Researcher: Small side chains offer little to grip, and polar groups are costly to bury without a partner. This site on cytochrome c6 has plenty of both, spread over helix and loops. How does a 67-residue helical minibinder fit against it?

The target is: MRLLFAFFIICHIFTNNVQLTFAADLDAGEQIFSANCSACHANGNNAIMPDKTLKSDALSENKMNSIEAITNQVKNGKNAMPAFGGRLADEDIENVANYVLNKSENGW

The starting binder is: LERLRRRYRRNLQRMRRAAIRFEIEEEEDEGLEPEERERRRQERQREIMRLIDEFIALRNQLIQLLR

A model of the two together, with the target as the first chain:
């Protein structure tokens, strides 16, 4: 009983710490990306502006290789990419930004 | 399946044309006051968002058929 209770408390604290620190939920980010972004950004490409991909080199060159930068662009839009800030919750935008950065660093 | 794929491709082409128009109109607007230029930019972005909504709907239909 006490060992099982201690495991539940440790697991609960660990899970809560991830949520409280707002750790990326890459599974949620992938779902958001597939539903909202992959129409134009499949496999890290850009069907609309072919030189502005989501790949590591392009993100670095455009100063978009950070969660803050990606989040700002998804929320506010840029050029032909429209703003999603009115349709996606801030949490969803952060999750998709983390997914994009993770995929850019690990490969699309 | 083929009819839905054709609608998907047509909608993608519409978005690409809208993005090209966006770039052309952005260059045409360079002589305008910053506030008016930004208003026109936002209008163009809203038009693209409407096309994205249609594209997402078509993509969801395709995913349902291909699963």
């Amino acid at each position: 009983m006490r060992l099982l209770f201690a495991f539940f408390i440790i697991c609960h604290i660990f899970t809560n710490n991830v949520q409280l620190t707002f750790a990326a939920d890459l599974d949620a980010g992938e779902q958001i990306f597939s539903a909202n972004c992959s129409a134009c950004h499949a496999n890290g490409n850009n069907a609309i502006m072919p030189d502005k991909t989501l790949k590591s080199d392009a993100l670095s060159e455009n100063k978009m290789n950070s969660i803050e930068a990606i989040t700002n662009q998804v929320k506010n839009g840029k050029n032909a990419m429209p703003a999603f800030g009115g349709r996606l919750a801030d949490e969803d935008i952060e999750n998709v930004a983390n997914y994009v950065l993770n995929k850019s660093e690990n490969g699309w | 399946l083929e009819r839905l794929r054709r609608r998907y491709r047509r909608n993608l082409q519409r978005m690409r044309r809208a993005a090209i128009r966006f770039e052309i109109e952005e260059e045409e607007d360079e002589g305008l006051e910053p506030e008016e230029r930004e208003r026109r930019r936002q209008e163009r972005q809203r038009e693209i968002m409407r096309l994205i909504d249609e594209f997402i709907a078509l993509r969801n239909q395709l995913i349902q058929l291909l699963r």

Modeller: The structures here come from models, and the effects on binding are predicted from them, so neither is measured. Each variant changes the binder and is compared with the template, the best design so far.

Researcher: What do M49->Y and F55->A, both in helix 2, do to the starting design?

Modeller: They are predicted to be tolerated, with no real benefit. Neither the start nor this variant can be placed reliably on the target, so there are no contacts to compare. The start remains the template.

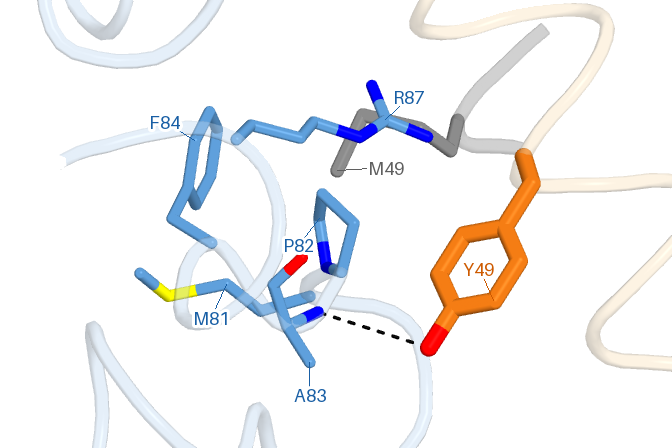
Binder change M49->Y is shown with the old side chain gray, the new one orange, and target M81, P82, A83, F84 and R87 blue. The close-ups each come from a single predicted structure, whose polar contacts are dashed; the description keeps to bonds found in a majority of the models.

Researcher: And I56->V, in the same helix?

Modeller: The prediction is neutral. Removing a methyl group leaves the binder's placement unresolved, and the change is not kept.

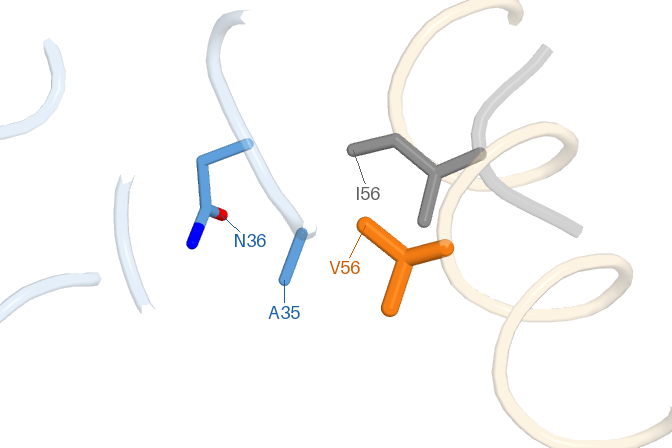
Binder change I56->V appears beside target A35 and N36.

Researcher: What about Y8->F in helix 1 with I52->V in helix 2?

Modeller: That is a predicted gain, and both enter the template. The binder now takes up a defined position, with its V52 against target P82, while its F8 makes no consistent contact. Valine may fit the proline ring better than the larger isoleucine, but the loss of the tyrosine hydroxyl could also matter, and the two effects cannot be separated.

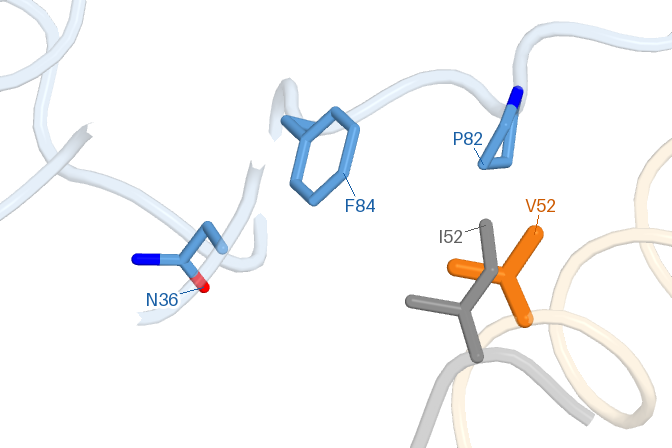
Binder change I52->V is shown with target N36, P82 and F84.

Researcher: How do Q45->Y and D53->Y fare in helix 2?

Modeller: They are predicted to be damaging. In the template, binder Q45 hydrogen-bonds to the backbone of target N79, M81 and A83 and rests on P82, while binder D53 forms a salt bridge with target R87. With the tyrosines, the placement becomes uncertain. Bulk at 45 or lost charge at 53 could be responsible, and neither change is kept.

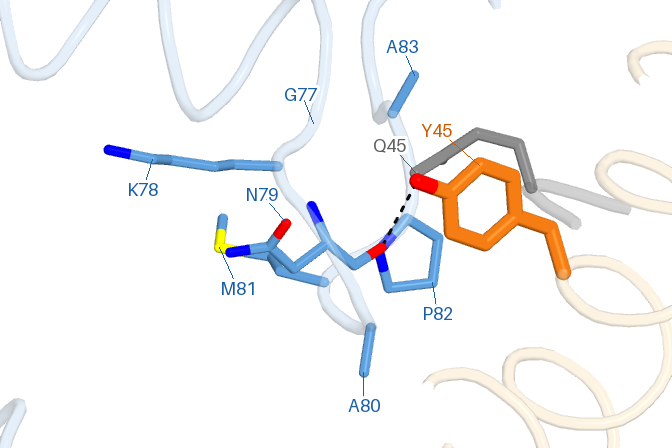
Binder change Q45->Y is drawn with the target stretch from G77 to A83.

Researcher: What happens with M49->F alone?

Modeller: It brings a predicted loss, so methionine stays. Binder M49 lies against target P82 and R87, whereas the variant has no dependable docking arrangement. A flexible chain probably follows this surface more easily than a rigid ring. The earlier tyrosine here was tolerated, but in a design with no defined interface to lose.

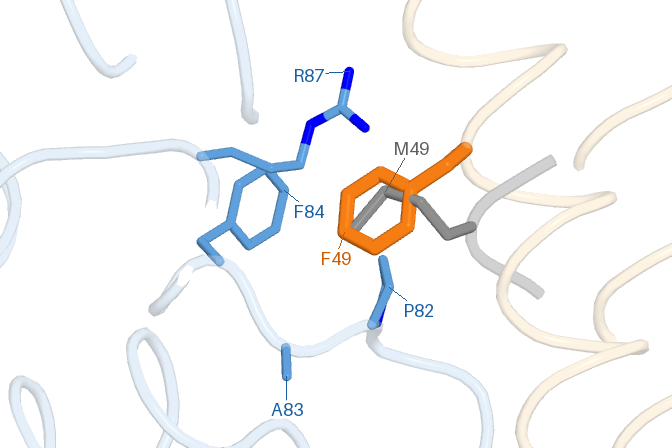
Binder change M49->F appears with target P82, A83, F84 and R87.

Researcher: Suppose each helix takes a serine, through M15->S and Q45->S?

Modeller: The pair is predicted to be damaging and is dropped. Binder M15 normally meets target I48, and binder Q45 reaches the loop backbone, but the variant cannot be positioned with confidence. Serine may be too short for either job, and too polar to cover isoleucine.

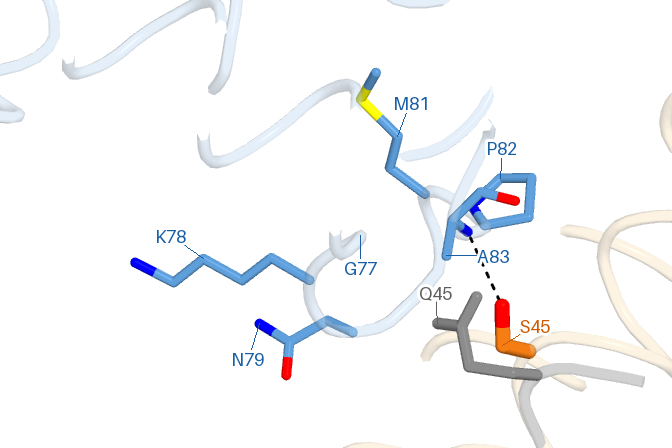
Binder change Q45->S is shown near target N79, M81, P82 and A83.

Researcher: What does R59->Y do, farther along helix 2?

Modeller: It is predicted to be advantageous and joins the template. The arginine hydrogen-bonds to target S38 and touches A39; the tyrosine gives up that bond and lies against both residues. A broad ring may cover these small side chains better than a mobile, charged chain does.

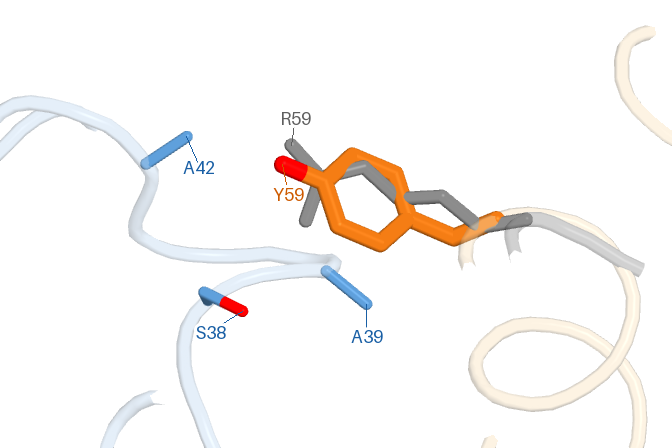
Binder change R59->Y is drawn beside target S38, A39 and A42.

Researcher: And I20->R in helix 1?

Modeller: That is predicted to be tolerated, with no advantage, so the template stands. Neither residue keeps in contact with the target, which probably explains why adding a charge matters so little.

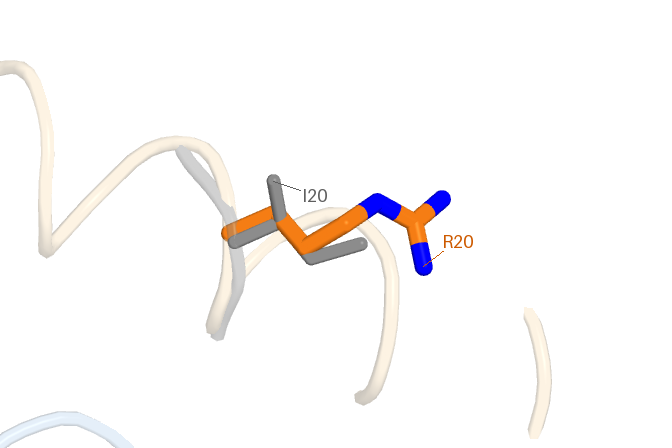
Binder change I20->R is shown with no target residue near enough to draw.

Researcher: What about M15->F together with E26->M?

Modeller: The result is a predicted loss, and neither is retained. Binder F15 still meets target I48, and binder M26 presses against target N79, which the glutamate only grazes. Elsewhere, however, binder F22 leaves target A80, and binder Q45 loses its hydrogen bond to the backbone of target M81. The new side chains may be accommodated at the expense of the wider fit.

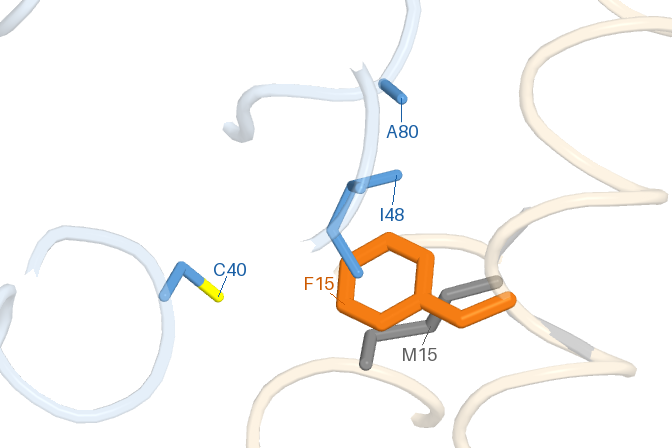
Binder change M15->F appears with target C40, I48 and A80.

Researcher: How does R41->H combine with I56->V?

Modeller: Together they are predicted to be damaging, leaving the template as it is. Binder position 41 only brushes target N76 with either residue. Binder I56 sits against target N36, while valine loses that contact and merely skims A35 and A39. Reduced reach at 56 is a plausible cause now that there is a defined interface, though the histidine may contribute.

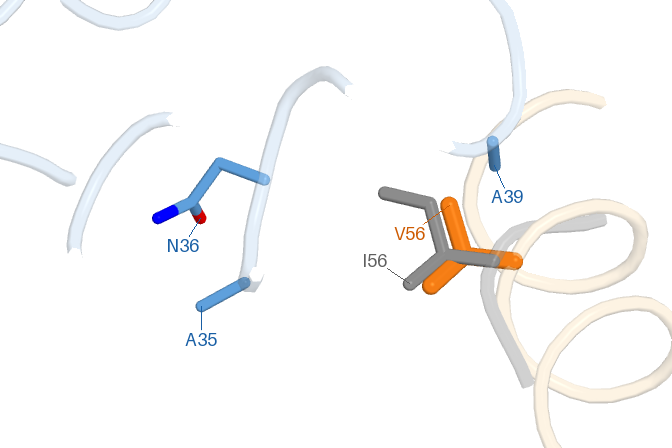
Binder change I56->V is shown with target A35, N36 and A39.

Researcher: What comes of L12->I in helix 1?

Modeller: A loss is predicted, so leucine remains. Binder L12 rests on target A47, which isoleucine hardly reaches. The two are the same size, but isoleucine branches nearer the backbone and probably puts less of its bulk where the alanine is.

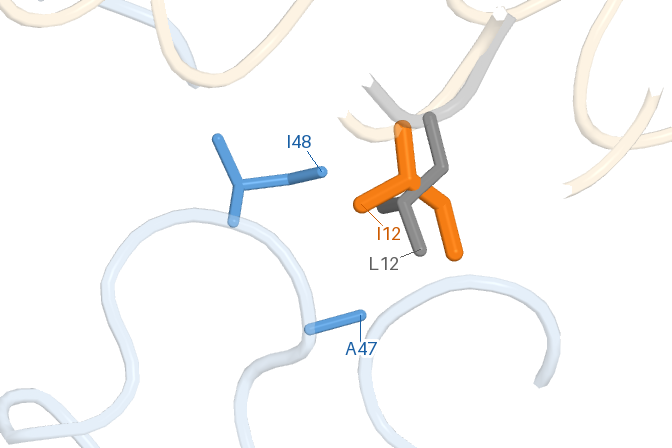
Binder change L12->I is drawn near target A47 and I48.

Researcher: And Y59->E?

Modeller: It is predicted to be damaging, and tyrosine stays. Glutamate keeps the contact with target A39 but loses S38, and binder I56 also comes away from target N36. A smaller, charged group seems a poorer cover for this uncharged patch.

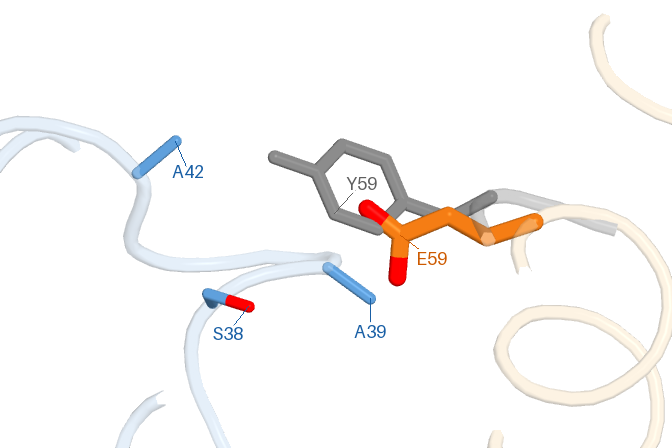
Binder change Y59->E appears beside target S38, A39 and A42.

Researcher: What is the effect of Q45->N with F55->A?

Modeller: This variant is a predicted gain and becomes the template. Binder N45 keeps the contact with target P82 and the hydrogen bond to the A83 backbone, but lacks glutamine's bond to M81. Binder A55 scarcely reaches target A39, whereas phenylalanine covers A39 and C40. These diminished contacts do not explain the gain, and neither change can take the credit alone.

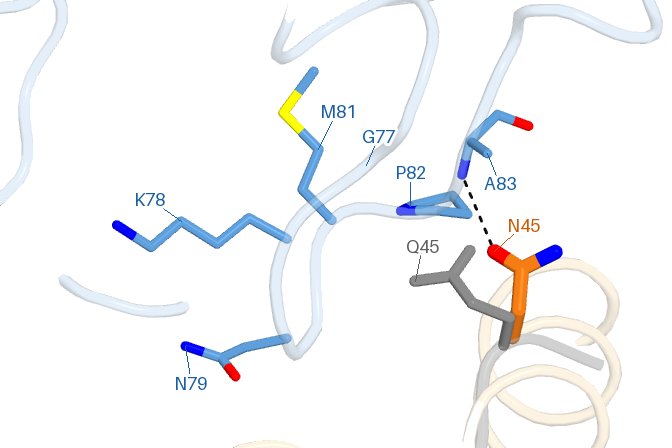
Binder change Q45->N is shown with target N79, M81, P82 and A83.

Researcher: How about A19->M in helix 1 with Y59->H?

Modeller: That gives a large predicted loss and is set aside. Binder A19 lightly touches target I48 and A80, while methionine presses on A80. Binder H59, like tyrosine, lies on target S38 and A39. Elsewhere, binder L12's packing and R16's hydrogen bond to the target backbone both move from target A47 to target I48. The binder's own I48 loses target A80, and its M49 gains target F84. Extra bulk at 19 may displace the binder, but the histidine could also be at fault.

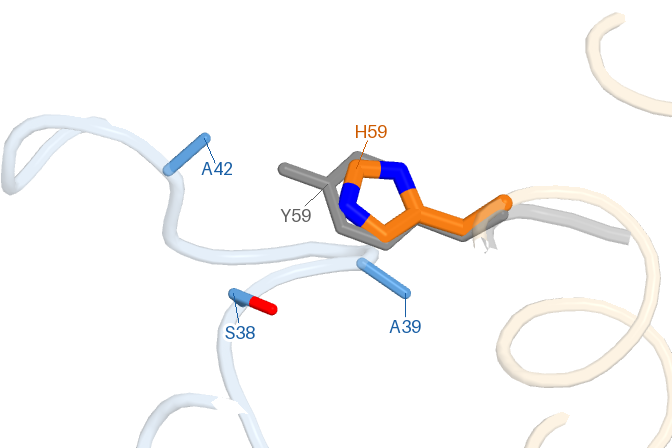
Binder change Y59->H is drawn with target S38, A39 and A42.

Researcher: And if Y59->H is paired with M15->L?

Modeller: The pair is predicted to be severely damaging and is not kept. Binder M15 spans target C40 and I48 in this template, but leucine reaches only I48, and binder L12 loses target A47. Binder H59 retains the packing on target S38 and A39 and adds a hydrogen bond to S38. Histidine is common to both large losses, which makes it suspect, though it never appears alone.

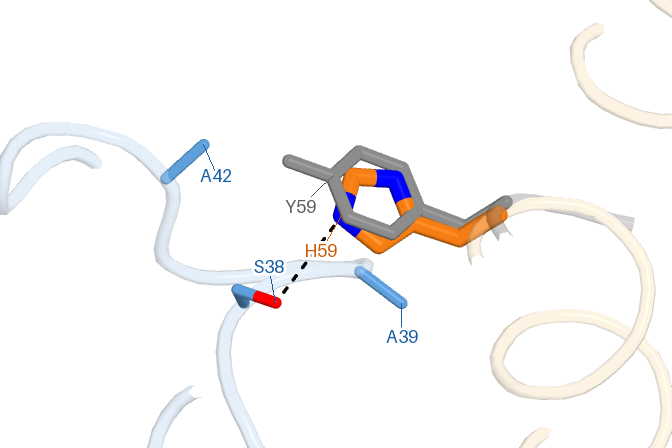
Binder change Y59->H appears near target S38, A39 and A42.

Researcher: What do M15->F and A19->F do together?

Modeller: The predicted loss is large, and the template holds. In place of binder M15 on target C40 and I48, and binder A19 grazing target I48 and A80, there is no trustworthy arrangement at all. Two rings a helical turn apart may crowd the target surface.

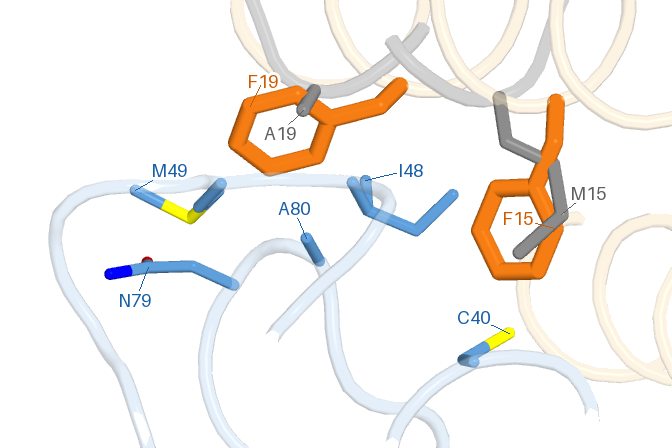
Binder changes A19->F and M15->F are shown with target C40, I48, M49, N79 and A80.

Researcher: What about I56->M?

Modeller: It is predicted to be advantageous and is carried forward. Isoleucine contacts target N36, while methionine extends across A35, N36 and A39. Binder F8 also comes onto target A39, and binder M49 onto target F84. The longer, unbranched chain probably follows the target helix more closely.

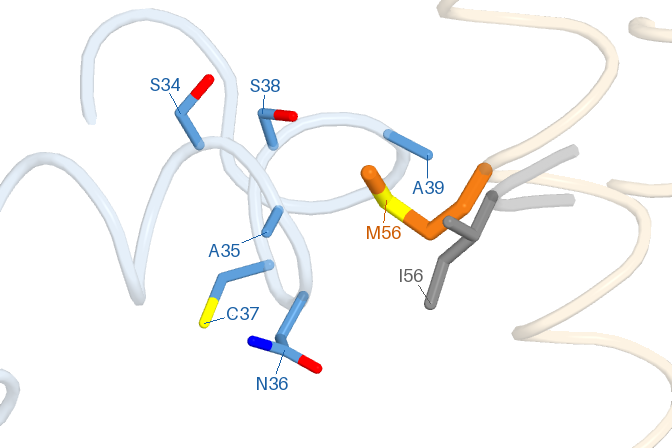
Binder change I56->M is drawn with the target stretch from S34 to A39.

Researcher: Which design comes out best overall?

Modeller: That variant, which carries Y8->F, Q45->N, I52->V, F55->A, I56->M and R59->Y. It shows a large predicted gain over the start and has a confidently modelled interface.

Its sequence is: LERLRRRFRRNLQRMRRAAIRFEIEEEEDEGLEPEERERRRQERNREIMRLVDEAMALYNQLIQLLR

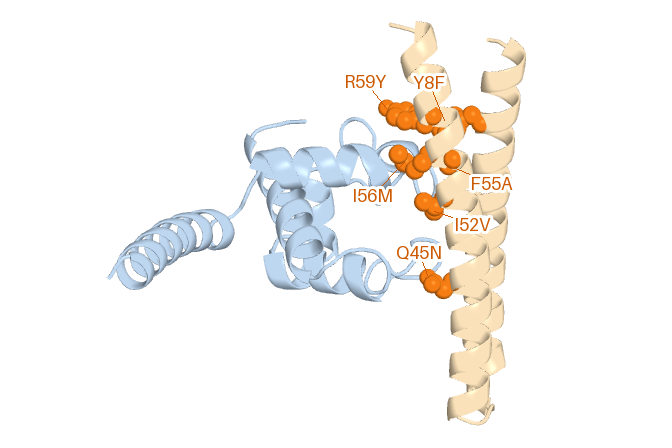
The whole final complex shows the target in pale blue and the binder in pale orange, with side chains that differ from the start as orange spheres.

Researcher: So what does this target want from a binder?

Modeller: The predictions favor closely fitted, mostly nonpolar packing with a few polar anchors. Against the target helix from A35 to A39, they favor a flexible methionine at binder position 56 and a tyrosine at 59, with F8 alongside. Around target P82, the favored design uses binder I48, M49 and V52. Its N45 amide bonds to the backbone of target A83, and its acidic D53 pairs with target R87.

On helix 1, binder L12 meets target A47, binder R16 bonds to that alanine's backbone, and binder M15 spans target C40 and I48. The binder's small A19 and aromatic F22 engage target N79, through a backbone hydrogen bond and packing respectively.

Single changes argue against isoleucine at binder position 12, phenylalanine at 49 and glutamate at 59. With less certainty, because the changes come in pairs, the predictions also disfavor replacing binder M15 or D53, adding bulk at 19, and using tyrosine or serine at 45, valine at 56 or histidine at 59.